# Substitutions in a minibinder against an MmcQ-like protein

The target was an MmcQ-like protein from Deinococcaceae: MQSVTELRAACAVLPQTQETFPFDASTLVFKAGGKMYALTDIHGDPLTVSLKVQPEYGQELRAAYPAIQPSYHLNKRHWVTLILDGSVPDPLVNELLTGSHALVIRGLTRSAREELGL

The minibinder began with this sequence: MSEEEREYAIFLAKFDEFRELAYRLGYEDLSRKASMLFASVLFDDDAEELFEHLDREVERKGSGAEELRNMLRELRDLAFKVKRLEREREAREQ

Predicted structure:
């Protein structure tokens, strides 16, 4: 995965995904139930995506992949930034997107989950 | 228009002013990064530490940054208000 188009397609299949550009035409937020699970700059070079992770898993990922780094200006325990340069295998990228989405969904109130059919 | 929607619009307008001033003052790196940082502030539950970090970053830019720092405090207050209104709306919808 190396393009904004691929990133958006991979997120769009996740339940209740909404895209928003909260500030300008370049900062793209993917959220579910009003909570952010992925963040990117669509004009970034290299293209990156920041994802929520369990802290221990995030440490393992950063140790195994040079293209997985601590998130700048995000909570570094719970967020990693993937450089989408092709060095992180597509199956892992999709697993991390799905995992980030699942973490956010798990954090919703029961009422919110029921309204959204989650 | 709900109070949440009005406060969010006020926040966005002030945020645009902050970015424009930071760019004009030569803090282009801060201007570019602010969008990513403030997305985190609005949509992540653990954003308070990030405001303190950003406040220190602006302070280190020197005497020309006093207006930016004042704007940052206003943005912080607006962001917390938006987040509170969101939580209150969600509580009413349960």
């Amino acid at each position: 995965m190396q393009s904004v188009t691929e990133l958006r397609a991979a997120c769009a299949v996740l339940p209740q995904t909404q895209e928003t550009f909260p500030f300008d035409a370049s900062t793209l937020v993917f959220k579910a139930g009003g909570k952010m699970y992925a963040l990117t700059d669509i004009h970034g070079d290299p293209l990156t995506v920041s994802l929520k992770v369990q802290p221990e898993y995030g440490q393992e990922l950063r140790a195994a992949y040079p293209a997985i780094q601590p998130s700048y200006h995000l909570n570094k325990r719970h967020w990693v930034t993937l450089i989408l340069d092709g060095s992180v295998p597509d199956p892992l990228v999709n697993e991390l997107l799905t995992g980030s989405h699942a973490l956010v969904i798990r954090g919703l109130t029961r009422s919110a989950r029921e309204e959204l059919g989650l | 228009m709900s109070e949440e929607e009005r406060e969010y619009a006020i926040f966005l307008a002030k945020f645009d002013e902050f970015r424009e001033l930071a760019y004009r003052l030569g803090y282009e790196d801060l201007s570019r990064k602010a969008s990513m940082l403030f997305a985190s502030v609005l949509f992540d539950d653990d954003a308070e530490e990030l405001f303190e970090h950003l406040d220190r970053e602006v302070e280190r830019k020197g005497s020309g940054a006093e207006e930016l720092r004042n704007m940052l405090r206003e943005l912080r207050d607006l962001a917390f208000k938006v987040k509170r209104l969101e939580r209150e709306r969600e509580a009413r919808e349960q």

Every structure and binding effect here was calculated, and only experiments could confirm them.

Step 1. We began with alanine 39 to phenylalanine, in the binder's second helix, where alanine rested against target Phe23 and Leu39. Computed binding went down sharply, so the starting design remained the parent sequence. No reliable bound arrangement emerged, which suggested too little room for a ring.

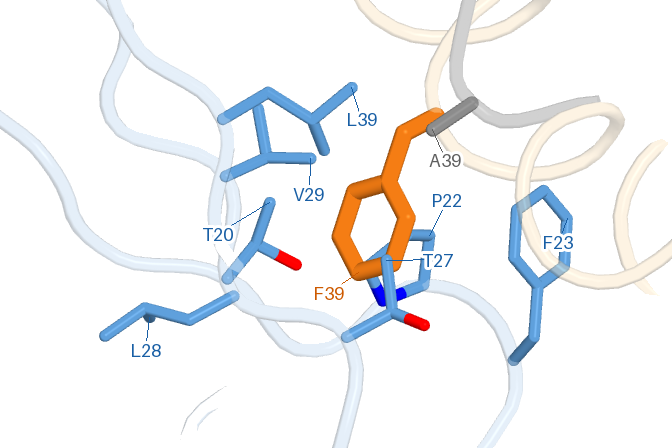
Alanine 39 to phenylalanine, overlaid on the earlier pose near target Phe23 and Leu39, with the old side chain gray, the new one orange and target residues blue. Throughout, dashed lines are the polar contacts of just the one model drawn; the text goes by what most predictions agree on, which may be fewer bonds.

Step 2. Next came glutamine 94 to methionine, at the binder's tail, which grazed target Thr109 and Ser111. Computed binding was essentially unchanged, and the parent sequence stayed. Methionine brushed only Thr109, while binder Glu57 gained a hydrogen bond to target Tyr72. So marginal a position probably contributed little.

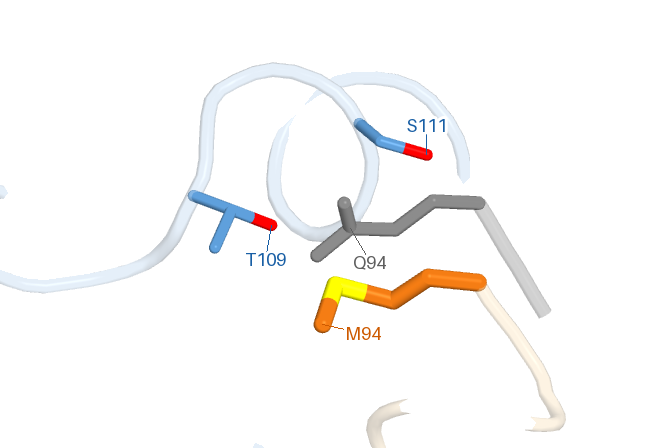
Glutamine 94 to methionine, beside target Thr109 and Ser111.

Step 3. Two substitutions came together: leucine 12 to lysine in the first helix, and aspartate 44 to threonine in the loop after the second. The old residues touched target Phe23 and Trp79, respectively. Computed binding went up greatly, and both entered the parent sequence. Lys12 still lay against Phe23, and Thr44 reached target Met36 as well as Trp79. Binder Phe43 gained a hydrogen bond between its backbone and that of target Met36, although binder Leu50 lost target His73. Threonine, uncharged and carrying a methyl group, may have seated the loop better on this nonpolar patch, but neither substitution could be credited alone.

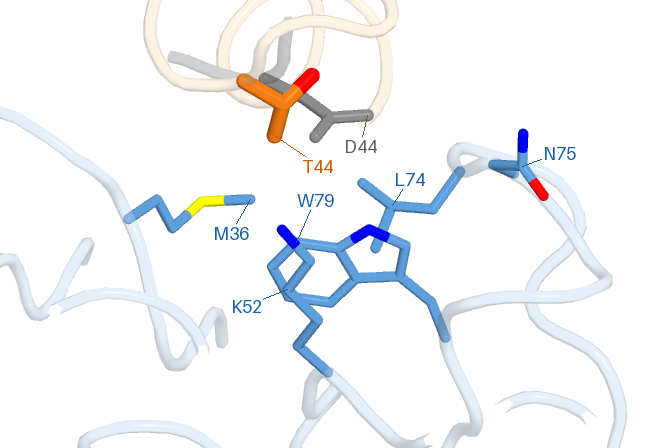
Aspartate 44 to threonine, near target Met36, Lys52 and Trp79.

Step 4. In the third helix, we had leucine 50 to phenylalanine, where leucine met target Leu74. The variant underperformed in silico and was set aside. Its ring touched both His73 and Leu74, and other binder residues added contacts with target Phe23 and Leu39. Those gains left the decline unexplained.

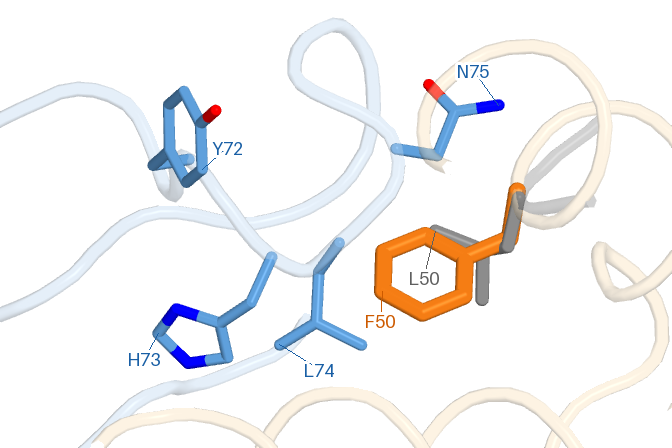
Leucine 50 to phenylalanine, beside target His73 and Leu74.

Step 5. This step paired serine 40 to asparagine with leucine 50 to valine. Both old residues touched target Leu74, and the serine, in the second helix, hydrogen-bonded to the backbone of target His73. The pair was expected to hurt binding and was dropped. Asn40 preserved serine's contacts, but Val50 only grazed His73. Binder Phe43 lost its backbone bond, and binder Asp45 its salt bridge to target Lys35. Either substitution might have unsettled the intervening loop.

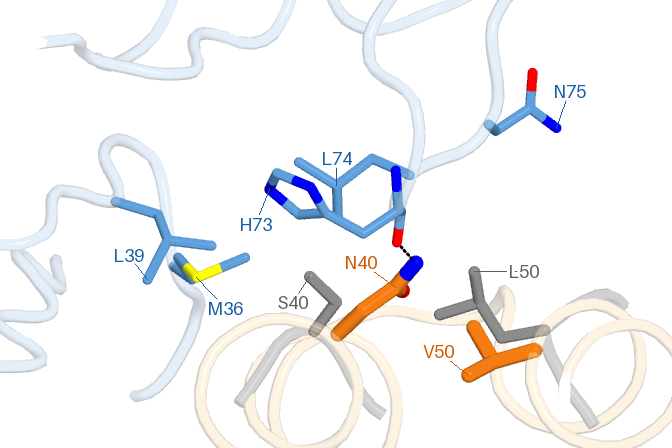
Serine 40 to asparagine and leucine 50 to valine, near target His73 and Leu74.

Step 6. Back in the first helix, phenylalanine 15 to leucine replaced a ring lying against target Phe23. Computed binding fell steeply, and the parent sequence stood. Leucine still reached Phe23, but its smaller side chain probably could not reproduce the packing between two aromatic rings.

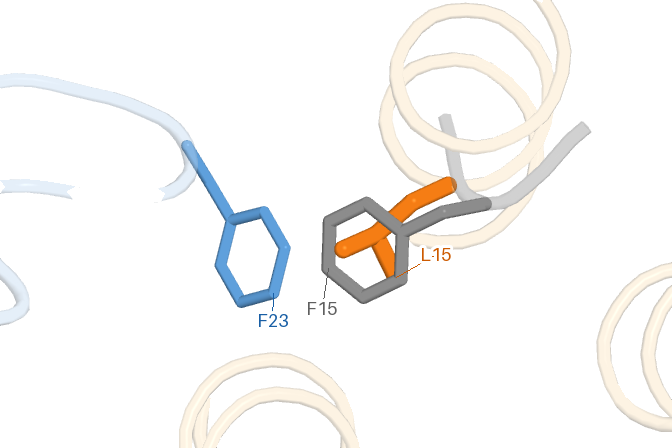
Phenylalanine 15 to leucine, with target Phe23.

Step 7. Leucine 37 to phenylalanine and phenylalanine 38 to glycine changed second-helix neighbors that touched target His73 and Phe23, respectively. This variant underperformed badly in silico and was discarded. Its placement on the target was uncertain. Glycine removed a ring and may have loosened the helix, though added bulk at 37 could also have mattered.

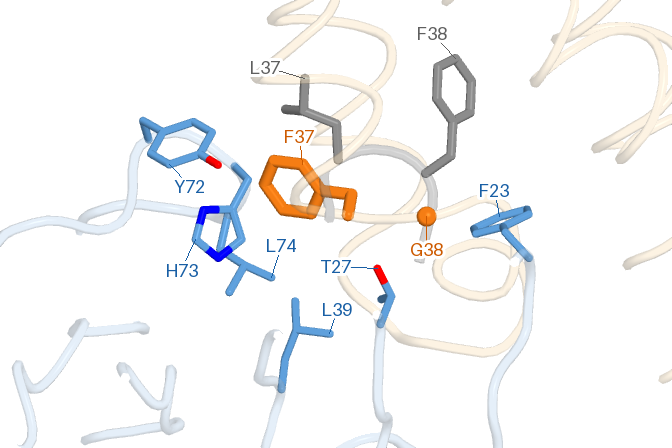
Leucine 37 to phenylalanine and phenylalanine 38 to glycine, overlaid on the earlier pose near target His73 and Phe23.

Step 8. In the fourth helix, glutamate 93 to asparagine altered a residue that just reached target Glu115. Computed binding went down, so glutamate stayed. Asn93 had no consistent partner, while contacts appeared elsewhere, including a salt bridge from binder Glu86 to target Lys31. The contacts offered no clear cause.

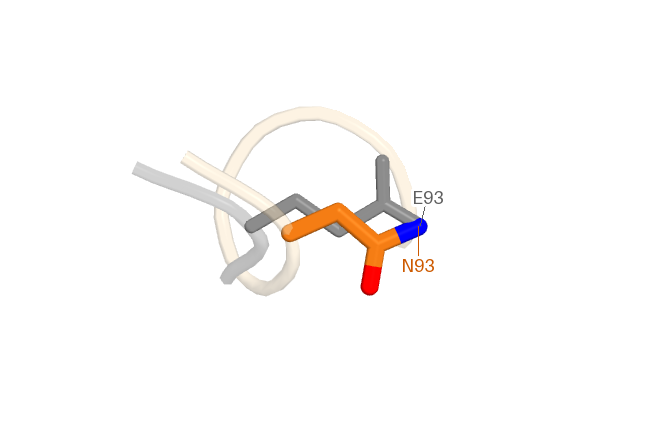
Glutamate 93 to asparagine, with the old binder overlaid on the new pose and no target residue close enough to draw.

Step 9. Leucine 42 to tyrosine changed another second-helix contact with target Phe23. It was expected to hurt binding severely and was not kept. Tyrosine still met Phe23, so perhaps its larger ring or polar hydroxyl fitted this nonpolar spot poorly.

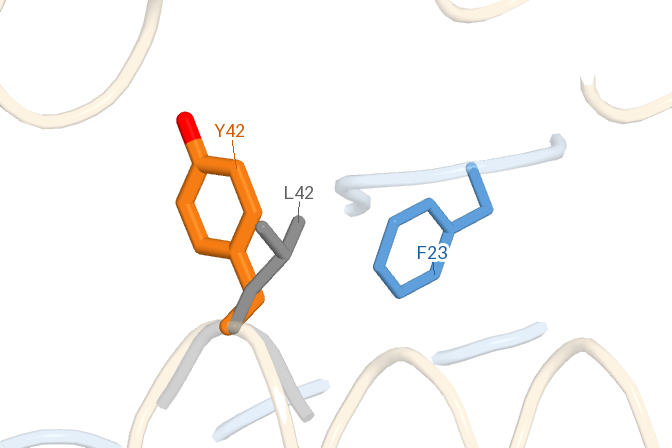
Leucine 42 to tyrosine, with target Phe23.

Step 10. One position along came phenylalanine 43 to valine. The phenylalanine sat among target Pro22, Val29 and Met36, its backbone bonded to that of Met36. Computed binding dropped far below that of the parent sequence, which was retained. No dependable complex was predicted; valine was probably too short to span the patch.

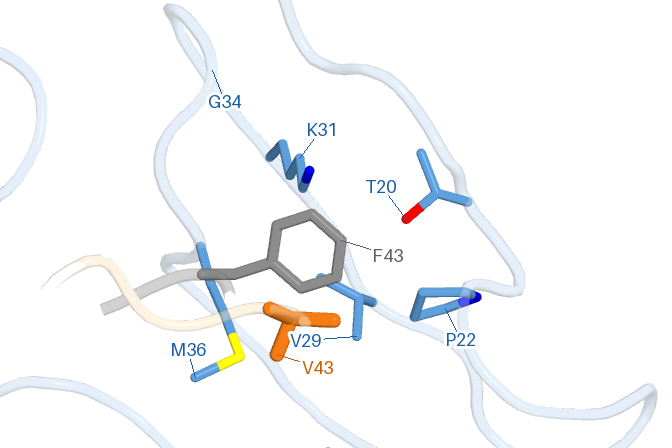
Phenylalanine 43 to valine, among target Pro22, Val29 and Met36.

Step 11. We then had alanine 39 to arginine. In this parent sequence, alanine lightly touched target Pro22, Phe23, Thr27, Val29 and Leu39. The variant underperformed by a wide margin in silico, and alanine stayed. As with phenylalanine, the binder could not be placed reliably, again suggesting a cramped site.

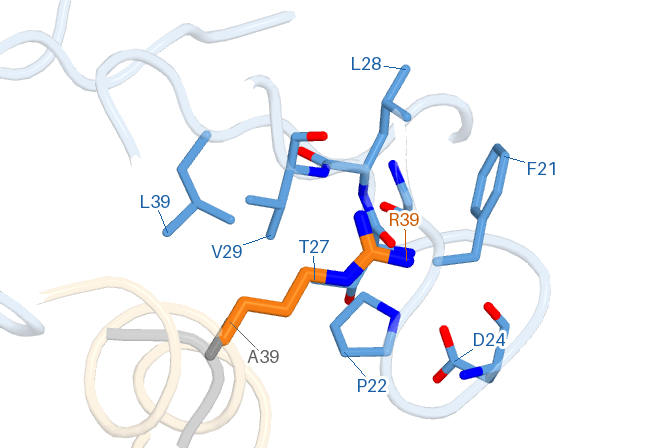
Alanine 39 to arginine, overlaid on the earlier pose near target Pro22, Thr27, Val29 and Leu39.

Step 12. Phenylalanine 38 to isoleucine exchanged a ring on target Phe23 for a branched side chain. Computed binding declined, leaving the parent sequence in place. Isoleucine maintained that contact, but binder Arg19 lost its salt bridge to target Asp24. Nonpolar character alone apparently did not replace the ring's broad face.

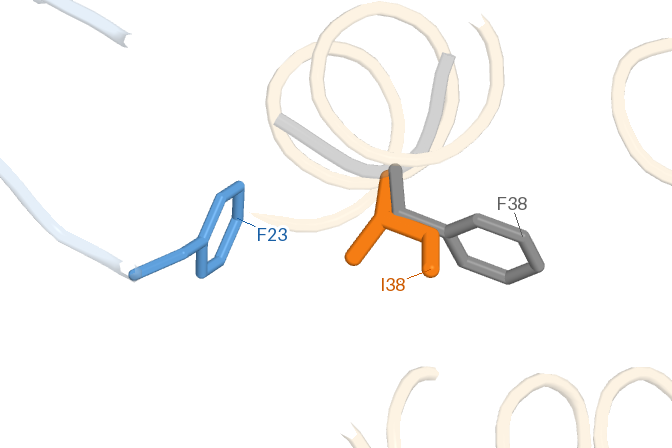
Phenylalanine 38 to isoleucine, with target Phe23.

Step 13. Methionine 36 to phenylalanine accompanied alanine 39 to phenylalanine. The methionine, in the second helix, lay against target Leu39, Thr40 and His73, while alanine skimmed the patch around Phe23. Together they were expected to hurt binding greatly, and neither was kept. No trustworthy arrangement resulted. Phe39 alone had done likewise in step 1, so the effect at 36 remained unknown.

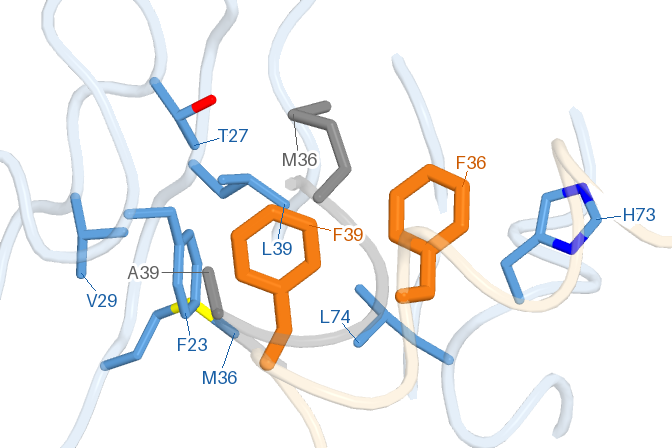
Methionine 36 and alanine 39 each changed to phenylalanine, near target Phe23, Leu39 and His73.

Step 14. Earlier in that helix, lysine 33 to phenylalanine replaced a residue leaning on target Tyr72. The variant outperformed the parent sequence in silico and took its place. Phe33 kept the contact, and binder Asp29 now touched Tyr72 too. A flat ring plausibly matched tyrosine better than a flexible, charged chain did.

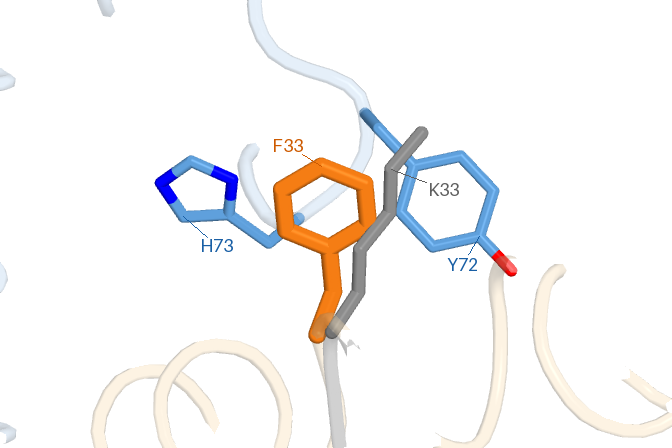
Lysine 33 to phenylalanine, beside target Tyr72 and His73.

Step 15. Serine 40 to tryptophan revisited the residue that touched target Leu74 and bonded to the His73 backbone. Computed binding went down heavily, so serine remained. Tryptophan reached target Met36, Leu39, Ser71, Leu74 and Trp79, but the hydrogen bond vanished, and binder Met36 lost target Thr40, Asp41 and His73. The bulky ring may have levered the helix away.

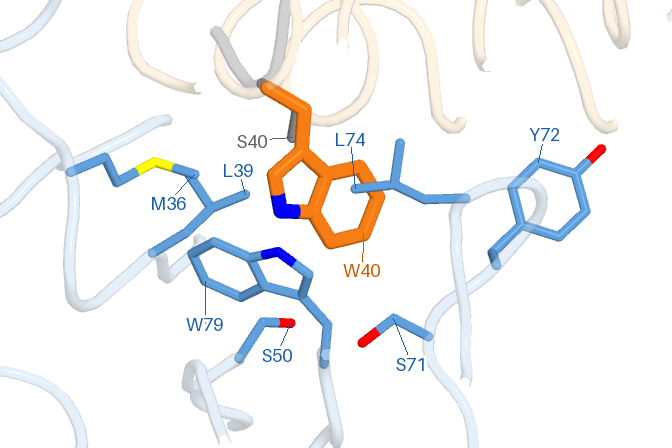
Serine 40 to tryptophan, among target Met36, Leu39, Ser71, Leu74 and Trp79.

Step 16. Serine 31 to isoleucine changed a second-helix residue with no regular target partner. It was expected to help binding and was carried forward. Ile31 merely brushed target Asp24. Binder Arg19 traded its Asp24 salt bridge for a hydrogen bond to the target's Phe23 backbone, and binder Phe33 and Phe43 gained target His73 and Phe23, respectively. Binder Asp29 lost target Tyr72, and binder Met36 lost target Thr40. The benefit may have come indirectly, through a small shift in how the helices sat.

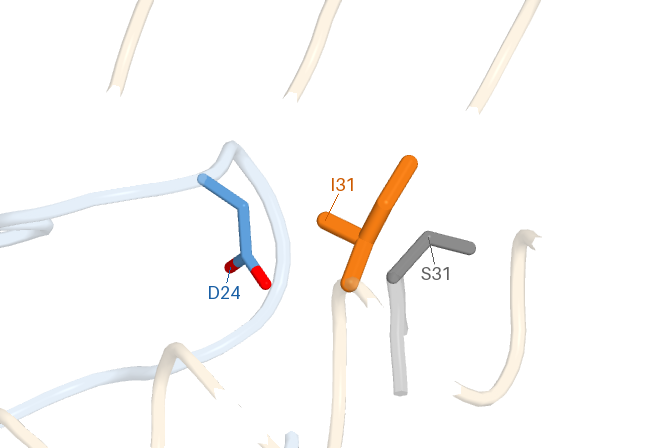
Serine 31 to isoleucine near target Asp24, with the old binder overlaid on the new pose.

That variant, carrying Lys12, Ile31, Phe33 and Thr44, was the best overall. It far outperformed the start in silico, with a confidently predicted interface: MSEEEREYAIFKAKFDEFRELAYRLGYEDLIRFASMLFASVLFTDDAEELFEHLDREVERKGSGAEELRNMLRELRDLAFKVKRLEREREAREQ

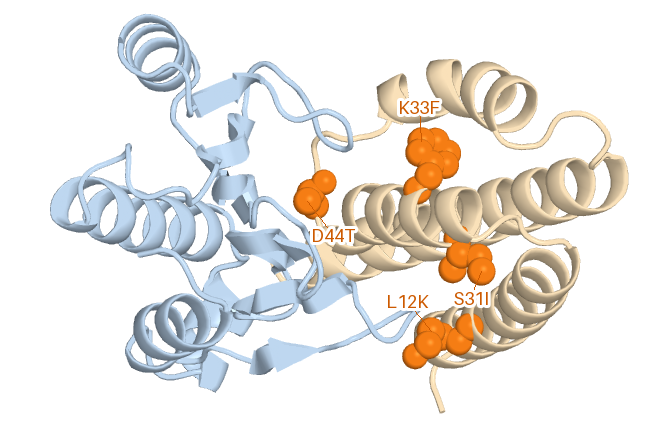
The whole final complex, with the target pale blue, the binder pale orange and side chains differing from the start as orange spheres.

So what did the predictions favor? First, they favored a snug nonpolar surround for target Phe23, with phenylalanines at binder positions 15 and 38 and leucine at 42. Beside it, binder Phe43 reached target Pro22 and Met36, while an aromatic ring at binder position 33 suited target Tyr72. They also favored small binder residues where the second helix came close: alanine at 39, and serine at 40 bonding to the target's His73 backbone. Around this core, they preferred leucine at 50, isoleucine at 31, and Lys12 together with Thr44, the threonine resting on target Met36 and Trp79.

The changes to avoid were bulk at binder positions 39 and 40, tyrosine at 42, and loss of the rings at 15, 38 or 43. Touching more of the target did not by itself raise computed binding; side chains apparently had to fit without displacing their neighbors.